Shaping an antibody against a DUF1922 protein

The target is a DUF1922 domain-containing protein from unclassified Candidatus Bathyarchaeota, and the sequence here may be just one domain of it. The binding site spans strands, helices and loops, with positively charged side chains flanking a hydrophobic loop.

Target sequence: MGAALSLGRYIVFICPRCGMPRYAREGQKTAKCLYCGFRISLNPLKVRILLRTESSRIAREAVEKYKAKSLPHRKKYFG

Starting antibody Fv: VH: QITLKESGPTLVKPTQTLTLTCTVSGFSLTDDNVHWIRQPPGKALEWLGVIYARDNKRYNAAFMSRLTITKDNSKNQVVLTMNNMDPVDTATYYCARESATVLGFDYWGQGTLVTVSS VL: DIQMTQSPSSLSASVGDRVTITCKASQDVDDNLAWYQQKPGKAPKLLIYDADDRYTGVPDRFSGSGYGTDFTFTISSLQPEDIATYFCQQHDIAPETFGQGTKLEIK

In silico complex, binder last:
Amino acid sequence: MGAALSLGRYIVFICPRCGMPRYAREGQKTAKCLYCGFRISLNPLKVRILLRTESSRIAREAVEKYKAKSLPHRKKYFG
Amino acid sequence: QITLKESGPTLVKPTQTLTLTCTVSGFSLTDDNVHWIRQPPGKALEWLGVIYARDNKRYNAAFMSRLTITKDNSKNQVVLTMNNMDPVDTATYYCARESATVLGFDYWGQGTLVTVSS
Amino acid sequence: DIQMTQSPSSLSASVGDRVTITCKASQDVDDNLAWYQQKPGKAPKLLIYDADDRYTGVPDRFSGSGYGTDFTFTISSLQPEDIATYFCQQHDIAPETFGQGTKLEIK
């Protein structure tokens, strides 16, 4: 039912505990943060989605881009 | 180039504590995770635990009471400590990298065989 | 714990054959499934991650598919150097668990 649609699209989002980016197939219920291990609920009302794409390559490239912005030694001030 | 290498004793007596060190190169322990996995001779791989880039840890419940994983980011080292070793713990021990964009273990150390016997 | 069950446990095939190995998870793991090749005395090598993405440098004869609990690994045209044990791994829910492996031999 939703599996074929989920296999066609990816979301890029932010871990609410550590601020680091992750990607996952759209429709997935949770994802493990690959920086702090927190299990992220992928409820669209709760998770900050940065990008949707049909390309796993673009999703991975976006994670690398946002990783640099989210490094823990950077100040967390939003501009 | 990314490498991981396990070092430590290859022979341990029952009840002793095993300490293994994973020395990494080509990536930062603040960016990527390191897992410990073992393989008893002729058997399937067993996941032992992980230390995340953010220093959080997860252990396999089957080993949690006697397993500790620590790291020193400046020395590029991840250390496995397993107490109260038993002959059934004889296995090849691996450390492996997990990154944020390859959701699997893309680099492994060559492994070290640890034999537990009198 | 999530049990990973591979089928078959061993198989023998000829060079050029299409080889299919399946992996069944006892619980939904979405696409958090990897496939590895392990040759005797060596560490495993990652072939497939995210169920269907080939790792860098992996020949295109290797492929994966599936979502949820049922996963398939395929070698489209078996080569002599593909003699190895192949196994799946889920990396969604700790403890991360591995299939028991499929030993592949060439006739």

All structures and outcomes here are computed predictions, plausible but not verified by measurement. Numbering runs sequentially along each chain. Antibody residues are marked heavy or light, and all others belong to the target.

At the start, heavy CDR2 lies against the target's Tyr35 and Cys36, while heavy CDR3 reaches Leu34 and the helix bearing Arg60. Acidic antibody residues pair with Arg25, Lys32, Arg39 and Arg60. Each mutant is made from, and compared with, the current lead, meaning the best design so far.

What happens with heavy A53W, light D31Q and light I93H? Heavy Ala53 rests on Tyr35 and shares a backbone hydrogen bond with it. Light Asp31 forms a salt bridge with Arg25, and light Ile93 grazes Arg39.

Prediction: Affinity is expected to decrease sharply, and the starting design remains the lead. No reliable pose emerges. Tryptophan may crowd the backbone pairing and glutamine gives up a charge, but these effects cannot be separated.

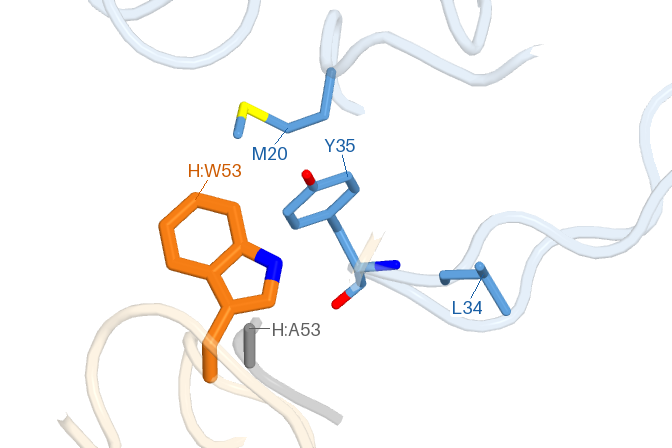
Heavy A53W is shown with the old side chain in gray, the new one in orange, and target Met20, Leu34 and Tyr35 in blue. Only one of the repeated predictions is pictured each time, with dashes for its possible hydrogen bonds; the discussion ignores those that don't recur across predictions.

What does heavy E98M do alone? Heavy Glu98, in CDR3, makes a salt bridge with Lys32.

Prediction: Predicted affinity is about the same, and the edit is not kept. Methionine lies against Leu34, so hydrophobic contact may compensate for the lost charge pair.

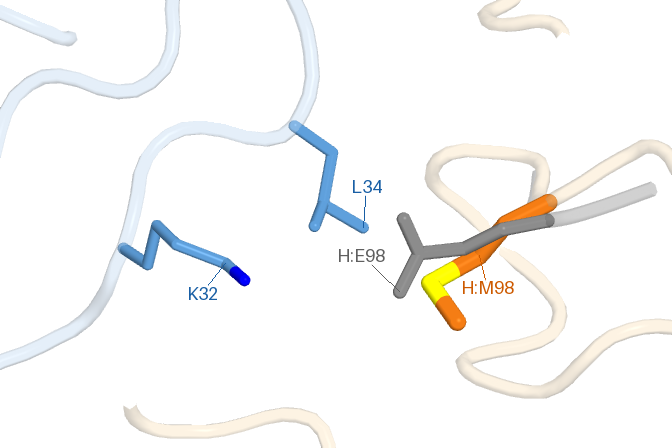
Heavy E98M appears beside target Lys32 and Leu34.

How do heavy A53Y, N56Q and L103V fare together? Heavy Ala53 pairs with Tyr35, heavy Asn56 touches Cys36, and heavy Leu103 sits against Arg22, Tyr23 and Leu34.

Prediction: There is a large decrease in predicted affinity, and the lead stands. The mutant cannot be placed with confidence. A ring may be too bulky at heavy position 53, or valine too short to fill the leucine's space.

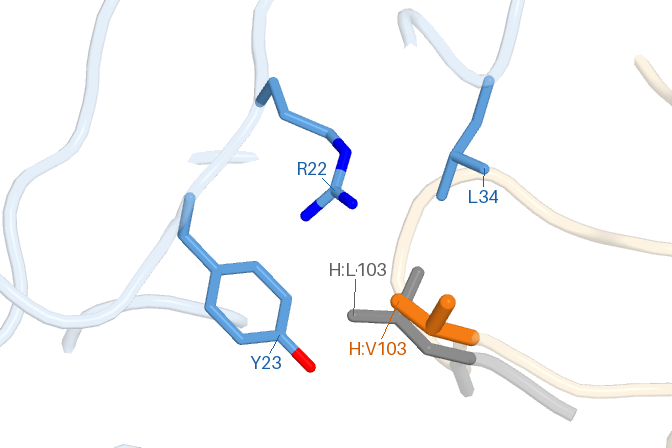
Heavy L103V is drawn with target Arg22, Tyr23 and Leu34.

What follows from light D92G? In CDR3, light Asp92 holds Arg39 through a salt bridge and a hydrogen bond from its own backbone.

Prediction: Predicted affinity decreases, so the edit is dropped. The pose is uncertain, but glycine leaves no side chain to meet Arg39 and probably loosens the loop.

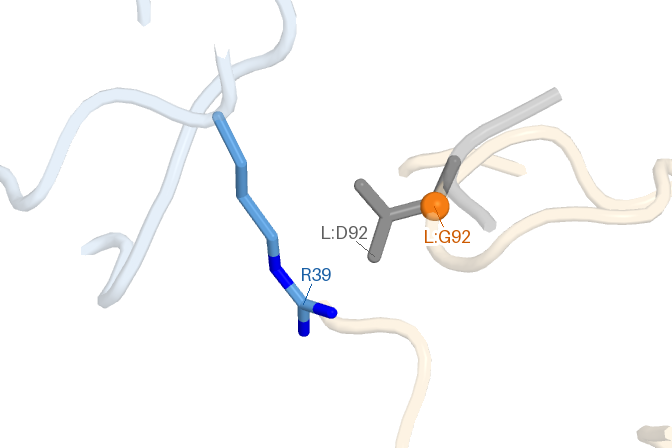
Light D92G is shown with target Arg39.

What about heavy Y52M with light D53T and E96K? Heavy Tyr52 covers Tyr35, Cys36 and Gly37. Light Asp53 and light Glu96 form salt bridges with Arg60 and Lys32, respectively.

Prediction: Modelled affinity decreases steeply, leaving the lead unchanged. There is no dependable pose to inspect. Repulsion between the new lysine and Lys32 is one plausible cause, and the missing aromatic surface is another.

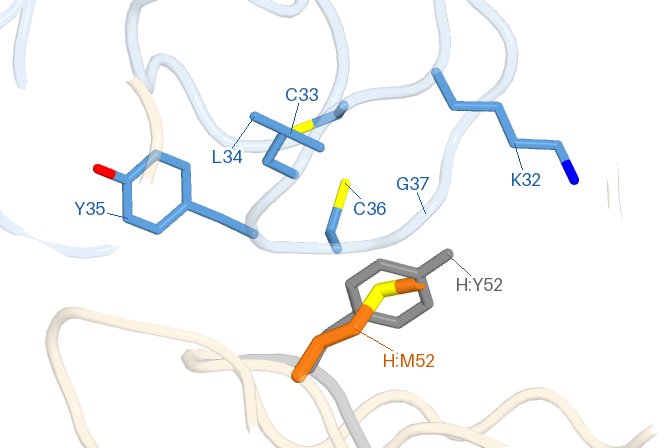
Heavy Y52M appears with the target stretch from Lys32 to Gly37.

How does a mutant with heavy R54F, heavy A100L and light I93E compare? Heavy Arg54 pairs backbones with Tyr35 and touches Met20 and Cys36. Heavy Ala100 meets Tyr35, and light Ile93 brushes Arg39.

Prediction: Computed affinity decreases greatly, and none of the edits is kept. The pose is unresolved, though a larger residue at heavy position 100 may crowd Tyr35.

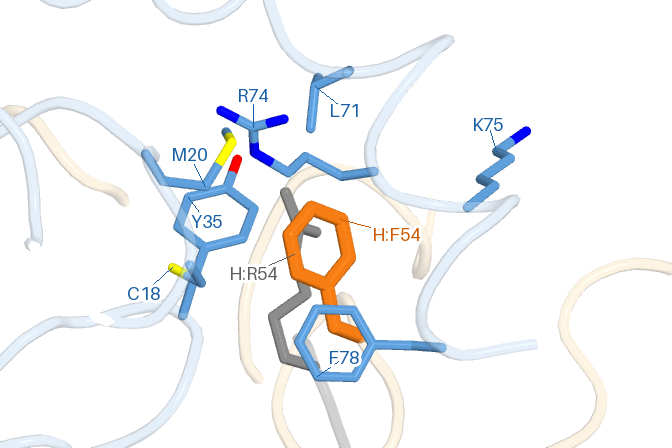
Heavy R54F is shown with target residues including Cys18, Met20 and Tyr35.

What comes of heavy A100G with light D92Y? The alanine contacts Tyr35, and the aspartate pairs with Arg39.

Prediction: Predicted affinity increases, and this mutant becomes the current lead. Light Tyr92 keeps the backbone hydrogen bond to Arg39 and lies against that residue. Heavy Gly100 only skims the target, heavy Glu98 gains contact with Leu34, and heavy Thr101 loses its backbone bond to Tyr23. The ring may replace the salt bridge well, and glycine may let heavy CDR3 settle differently, but neither edit is isolated.

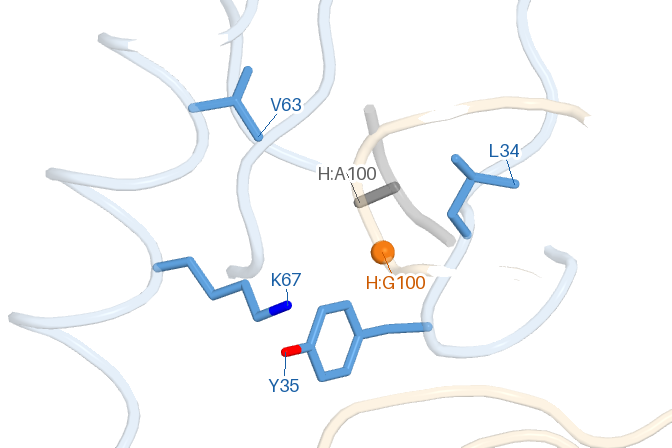
Heavy A100G is drawn among target Leu34, Tyr35, Val63 and Lys67.

What is the effect of heavy R54L and light D31N? In the current lead, heavy Arg54 touches Cys18 and Cys36 and pairs backbones with Tyr35, while light Asp31 bridges to Arg25.

Prediction: Affinity is predicted to decrease, so the lead holds. Leucine adds contact with Phe78 but loses the backbone bond. Light Asn31 trades the salt bridge for a hydrogen bond to Gln28. The new contacts apparently do not repay those lost.

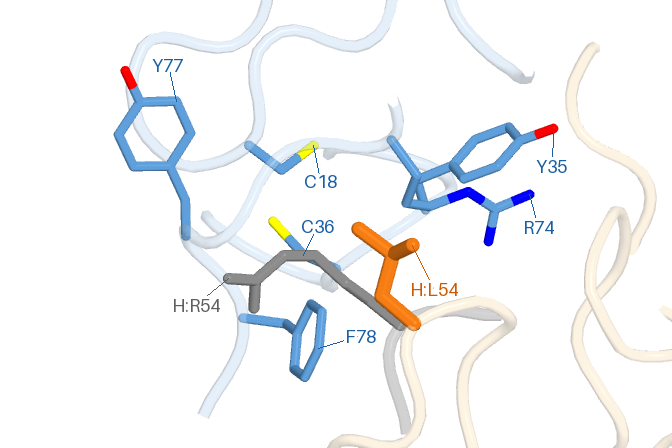
Heavy R54L appears with target residues including Cys18, Tyr35, Cys36 and Phe78.

Where do heavy N33L and R54Y take the design? Heavy Asn33, in CDR1, hydrogen-bonds to the backbone of Leu34, and heavy Arg54 pairs with neighbouring Tyr35.

Prediction: Predicted affinity decreases sharply, and both edits are set aside. No trustworthy pose results. Leucine's side chain cannot make the asparagine's hydrogen bond, which may contribute.

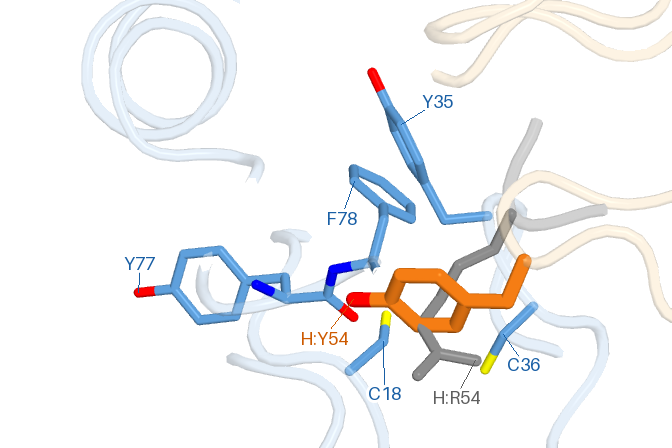
Heavy R54Y is overlaid on the lead's pose near target Cys18, Tyr35 and Cys36.

What do heavy D31N and N33F bring? Heavy Asp31 now touches Leu71, and heavy Asn33 bonds to the Leu34 backbone.

Prediction: The modelled decrease in affinity is large, and the lead stays. The mutant's placement is uncertain. Phenylalanine may fit poorly where a small amide meets the target backbone, although the lost charge at heavy position 31 could also matter.

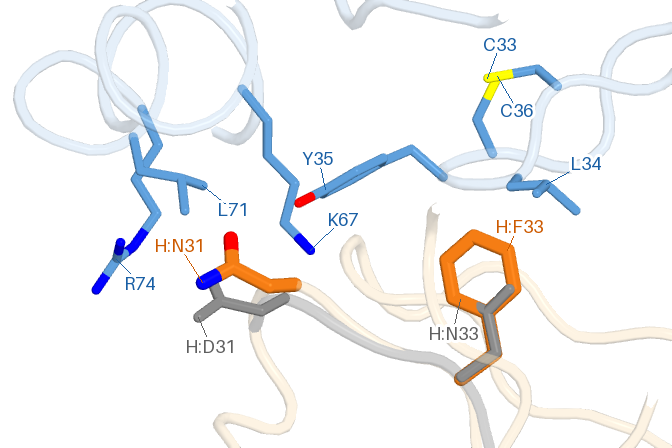
Heavy D31N and N33F are laid onto the lead's pose near target Leu34, Tyr35, Lys67 and Leu71.

What happens when heavy N56Y joins light D30Y and D53Y? Heavy Asn56 hydrogen-bonds to the Cys36 backbone, light Asp30 touches Gln28, and light Asp53 pairs with Arg60.

Prediction: Computed affinity increases, and all three edits enter the current lead. Heavy Tyr56 rests on Arg17 and Cys36, light Tyr30 on Gln28, and light Tyr53 on Arg60. Light Asp50 takes up a salt bridge with Arg60, and light Asn32 bonds to Arg22 and Gln28, though heavy Asp32 loses its bridge to Lys67. Broad rings may suit these long polar side chains, but the gain belongs to the set.

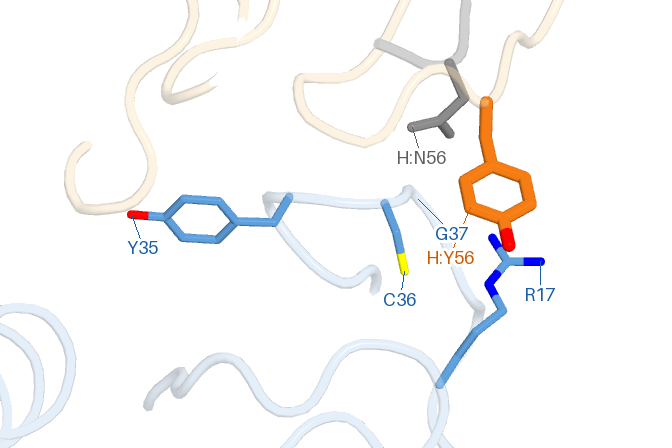
Heavy N56Y is shown with target Arg17, Tyr35, Cys36 and Gly37.

How does light Y53A compare? Light Tyr53, in CDR2, lies against Arg60.

Prediction: Predicted affinity is essentially unchanged, and the lead keeps its tyrosine. Alanine makes no lasting contact, while heavy Thr101 now reaches Arg60. This ring therefore seems dispensable for the preceding gain.

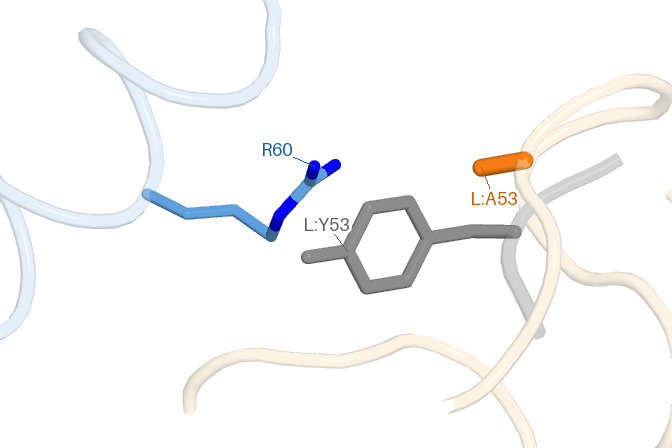
Light Y53A appears with target Arg60.

What results from heavy Y56F with light N32R and Y53R? Heavy Tyr56 contacts Arg17 and Cys36, light Asn32 bonds to Arg22 and Gln28, and light Tyr53 meets Arg60.

Prediction: A steep decrease in affinity is predicted, and the mutant is dropped. No convincing pose is found. Both new arginines occupy positions that faced target arginines, so repulsion is a reasonable guess.

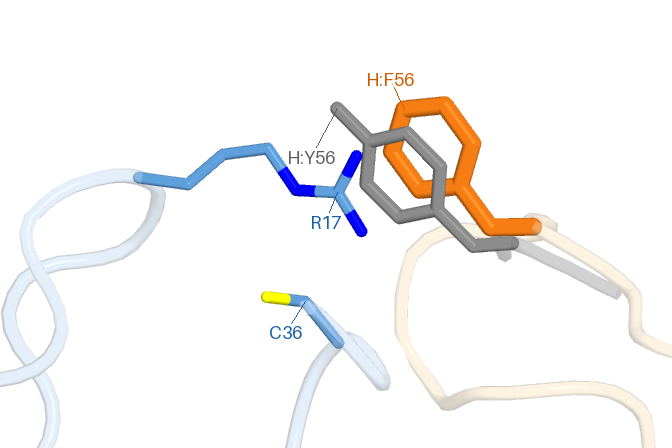
Heavy Y56F is overlaid on the lead's pose beside target Arg17 and Cys36.

How does heavy R54Y fare with light D50S and I93N? Heavy Arg54 contacts Tyr35 and Cys36. Light Asp50 hydrogen-bonds to Tyr23 and bridges to Arg60, and light Ile93 just reaches Arg39.

Prediction: Modelled affinity decreases greatly, so the lead is retained. Heavy Tyr54 preserves the backbone pairing and adds Cys18 and Met20, while light Asn93 bonds to Arg39. Light Ser50 is left with only faint contact to Tyr23 and Arg60, making it the likeliest cause, though it is not tested alone.

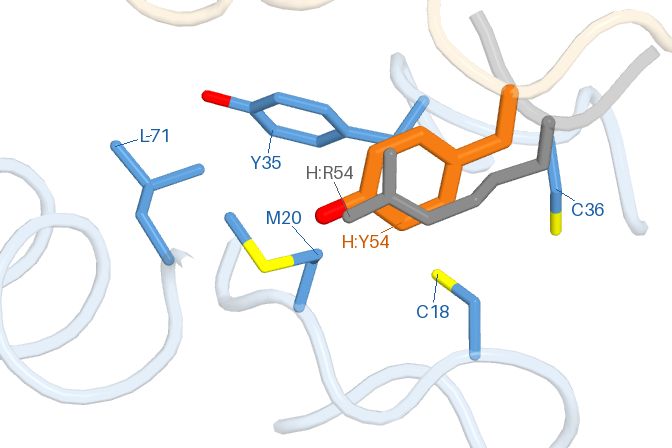
Heavy R54Y is drawn with target Cys18, Met20, Tyr35, Cys36 and Leu71.

What about heavy Y56E, heavy L103Q and light D50L? Heavy Tyr56 touches Arg17 and Cys36, heavy Leu103 touches Arg22 and Leu34, and light Asp50 links Tyr23 and Arg60.

Prediction: Predicted affinity decreases, and nothing is carried forward. Heavy Glu56 loses Arg17, while heavy Gln103 bonds to Arg22 and the Tyr23 backbone. Light Leu50 still touches Tyr23 but makes neither polar link. The losses probably outweigh the glutamine's new bonds.

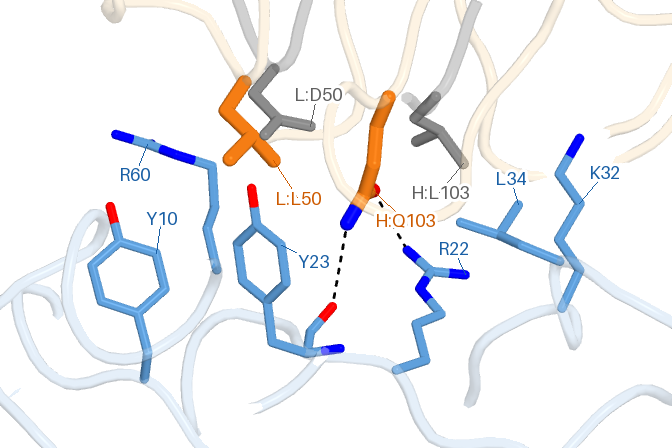
Heavy L103Q and light D50L appear with target residues including Arg22, Tyr23, Leu34 and Arg60.

What do heavy R54K, heavy G100V and light Y92D do together? Heavy Arg54 pairs with Tyr35, and heavy Gly100 skims Leu34, Tyr35 and Lys67. Light Tyr92 now lies on Gln28 and hydrogen-bonds to Thr30 and Arg39.

Prediction: Expected affinity decreases, and the lead stands. Lysine keeps the backbone pairing, and valine presses against Leu34 and Tyr35. Aspartate restores the Arg39 salt bridge but gives up Gln28 and Thr30, while heavy Glu98 loses its bridge to Lys32. The missing tyrosine contacts or a displaced heavy CDR3 could be responsible.

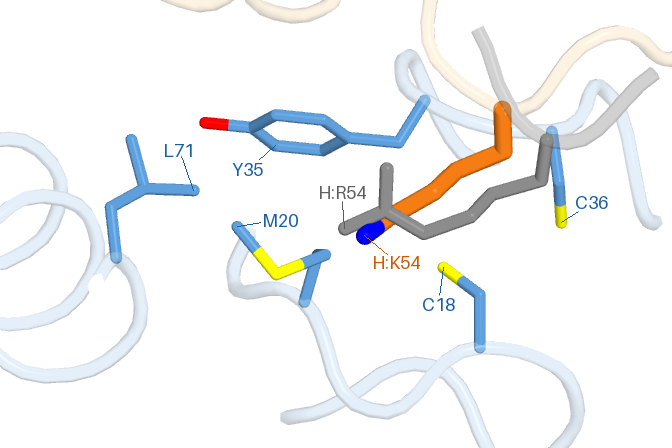
Heavy R54K is shown with target Cys18, Met20, Tyr35, Cys36 and Leu71.

What follows from heavy V102I? Heavy Val102, in CDR3, has no persistent contact with the target.

Prediction: Affinity is predicted to increase, making this the current lead. Isoleucine only brushes Tyr23, Leu34 and Arg60, so its own contacts explain little. Heavy Thr101 gains contact with Arg60 and a hydrogen bond to Lys67, and light Tyr53 bonds to Arg60, while light Asn32 loses its bond to Arg22. The extra bulk may help by repositioning its neighbours.

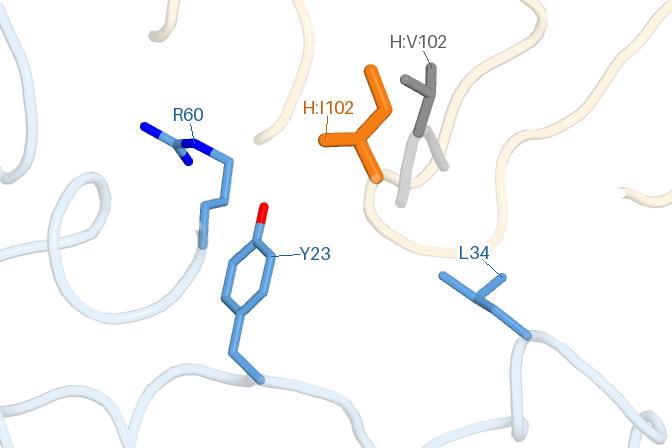
Heavy V102I appears with target Tyr23, Leu34 and Arg60.

How do heavy R58V, heavy E98M and light D31L fare? Heavy Arg58 grazes Gly37, heavy Glu98 bridges to Lys32 and touches Leu34, and light Asp31 pairs with Arg25.

Prediction: Computed affinity decreases sharply, and the lead is unchanged. The pose is unreliable. Heavy E98M alone makes little difference in the starting design, so suspicion falls on the lost Arg25 salt bridge, on heavy R58V, or on the combination.

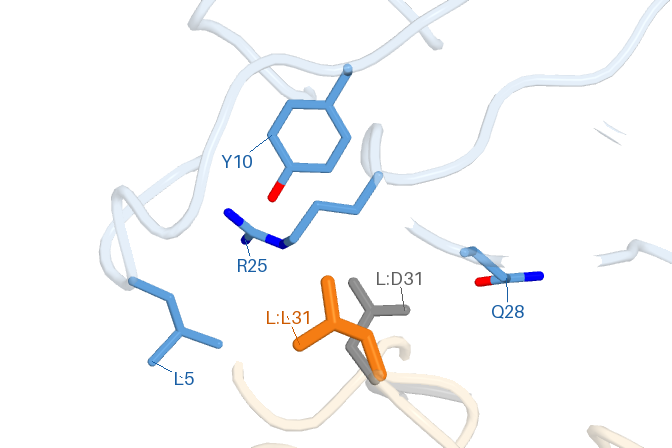
Light D31L is laid onto the lead's pose near target Leu5, Tyr10, Arg25 and Gln28.

The best design overall carries heavy N56Y, A100G and V102I with light D30Y, D53Y and D92Y. Its predicted affinity is far higher than the starting design's, and its interface is modelled with confidence.

Final sequence: VH: QITLKESGPTLVKPTQTLTLTCTVSGFSLTDDNVHWIRQPPGKALEWLGVIYARDYKRYNAAFMSRLTITKDNSKNQVVLTMNNMDPVDTATYYCARESGTILGFDYWGQGTLVTVSS VL: DIQMTQSPSSLSASVGDRVTITCKASQDVYDNLAWYQQKPGKAPKLLIYDADYRYTGVPDRFSGSGYGTDFTFTISSLQPEDIATYFCQQHYIAPETFGQGTKLEIK

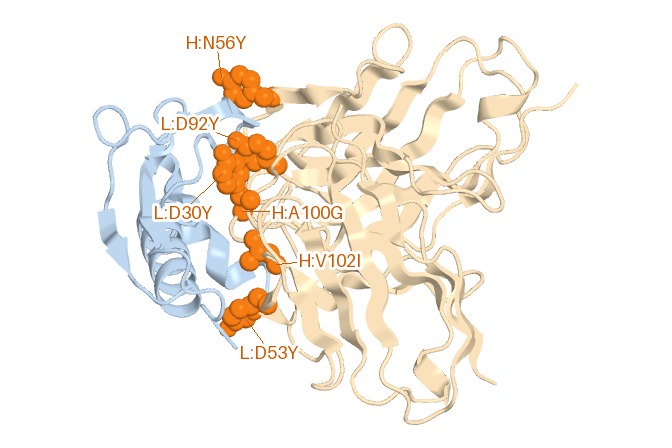
The final complex shows the target in pale blue and the antibody in pale orange, with side chains that differ from the start as orange spheres.

The predictions favor a close fit around the target's Leu34, Tyr35 and Cys36. Heavy Asn33 offers a small amide to the backbone, heavy Tyr52 supplies an aromatic face, and heavy positions 53 and 54 pair backbones with Tyr35. Heavy Leu103 adds hydrophobic contact, and isoleucine is preferred to valine at heavy 102, the only gain traced to a single edit. Small residues appear to suit heavy 53 and 100.

Around that loop, the predictions favor acids facing the target's positive charges: light Asp31 at Arg25, light Asp50 at Arg60 and light Glu96 at Lys32. Tyrosines fit at heavy 56, light 30 and light 92, while heavy 98 and light 53 tolerate some change. Glycine at light 92 is disfavored on its own. On the less direct evidence of combined edits, the predictions also favor avoiding bulk at heavy 53 and 100, hydrophobic replacements for heavy Asn33, loss of those light-chain acids, and new positive charges opposite the target's arginines and lysines.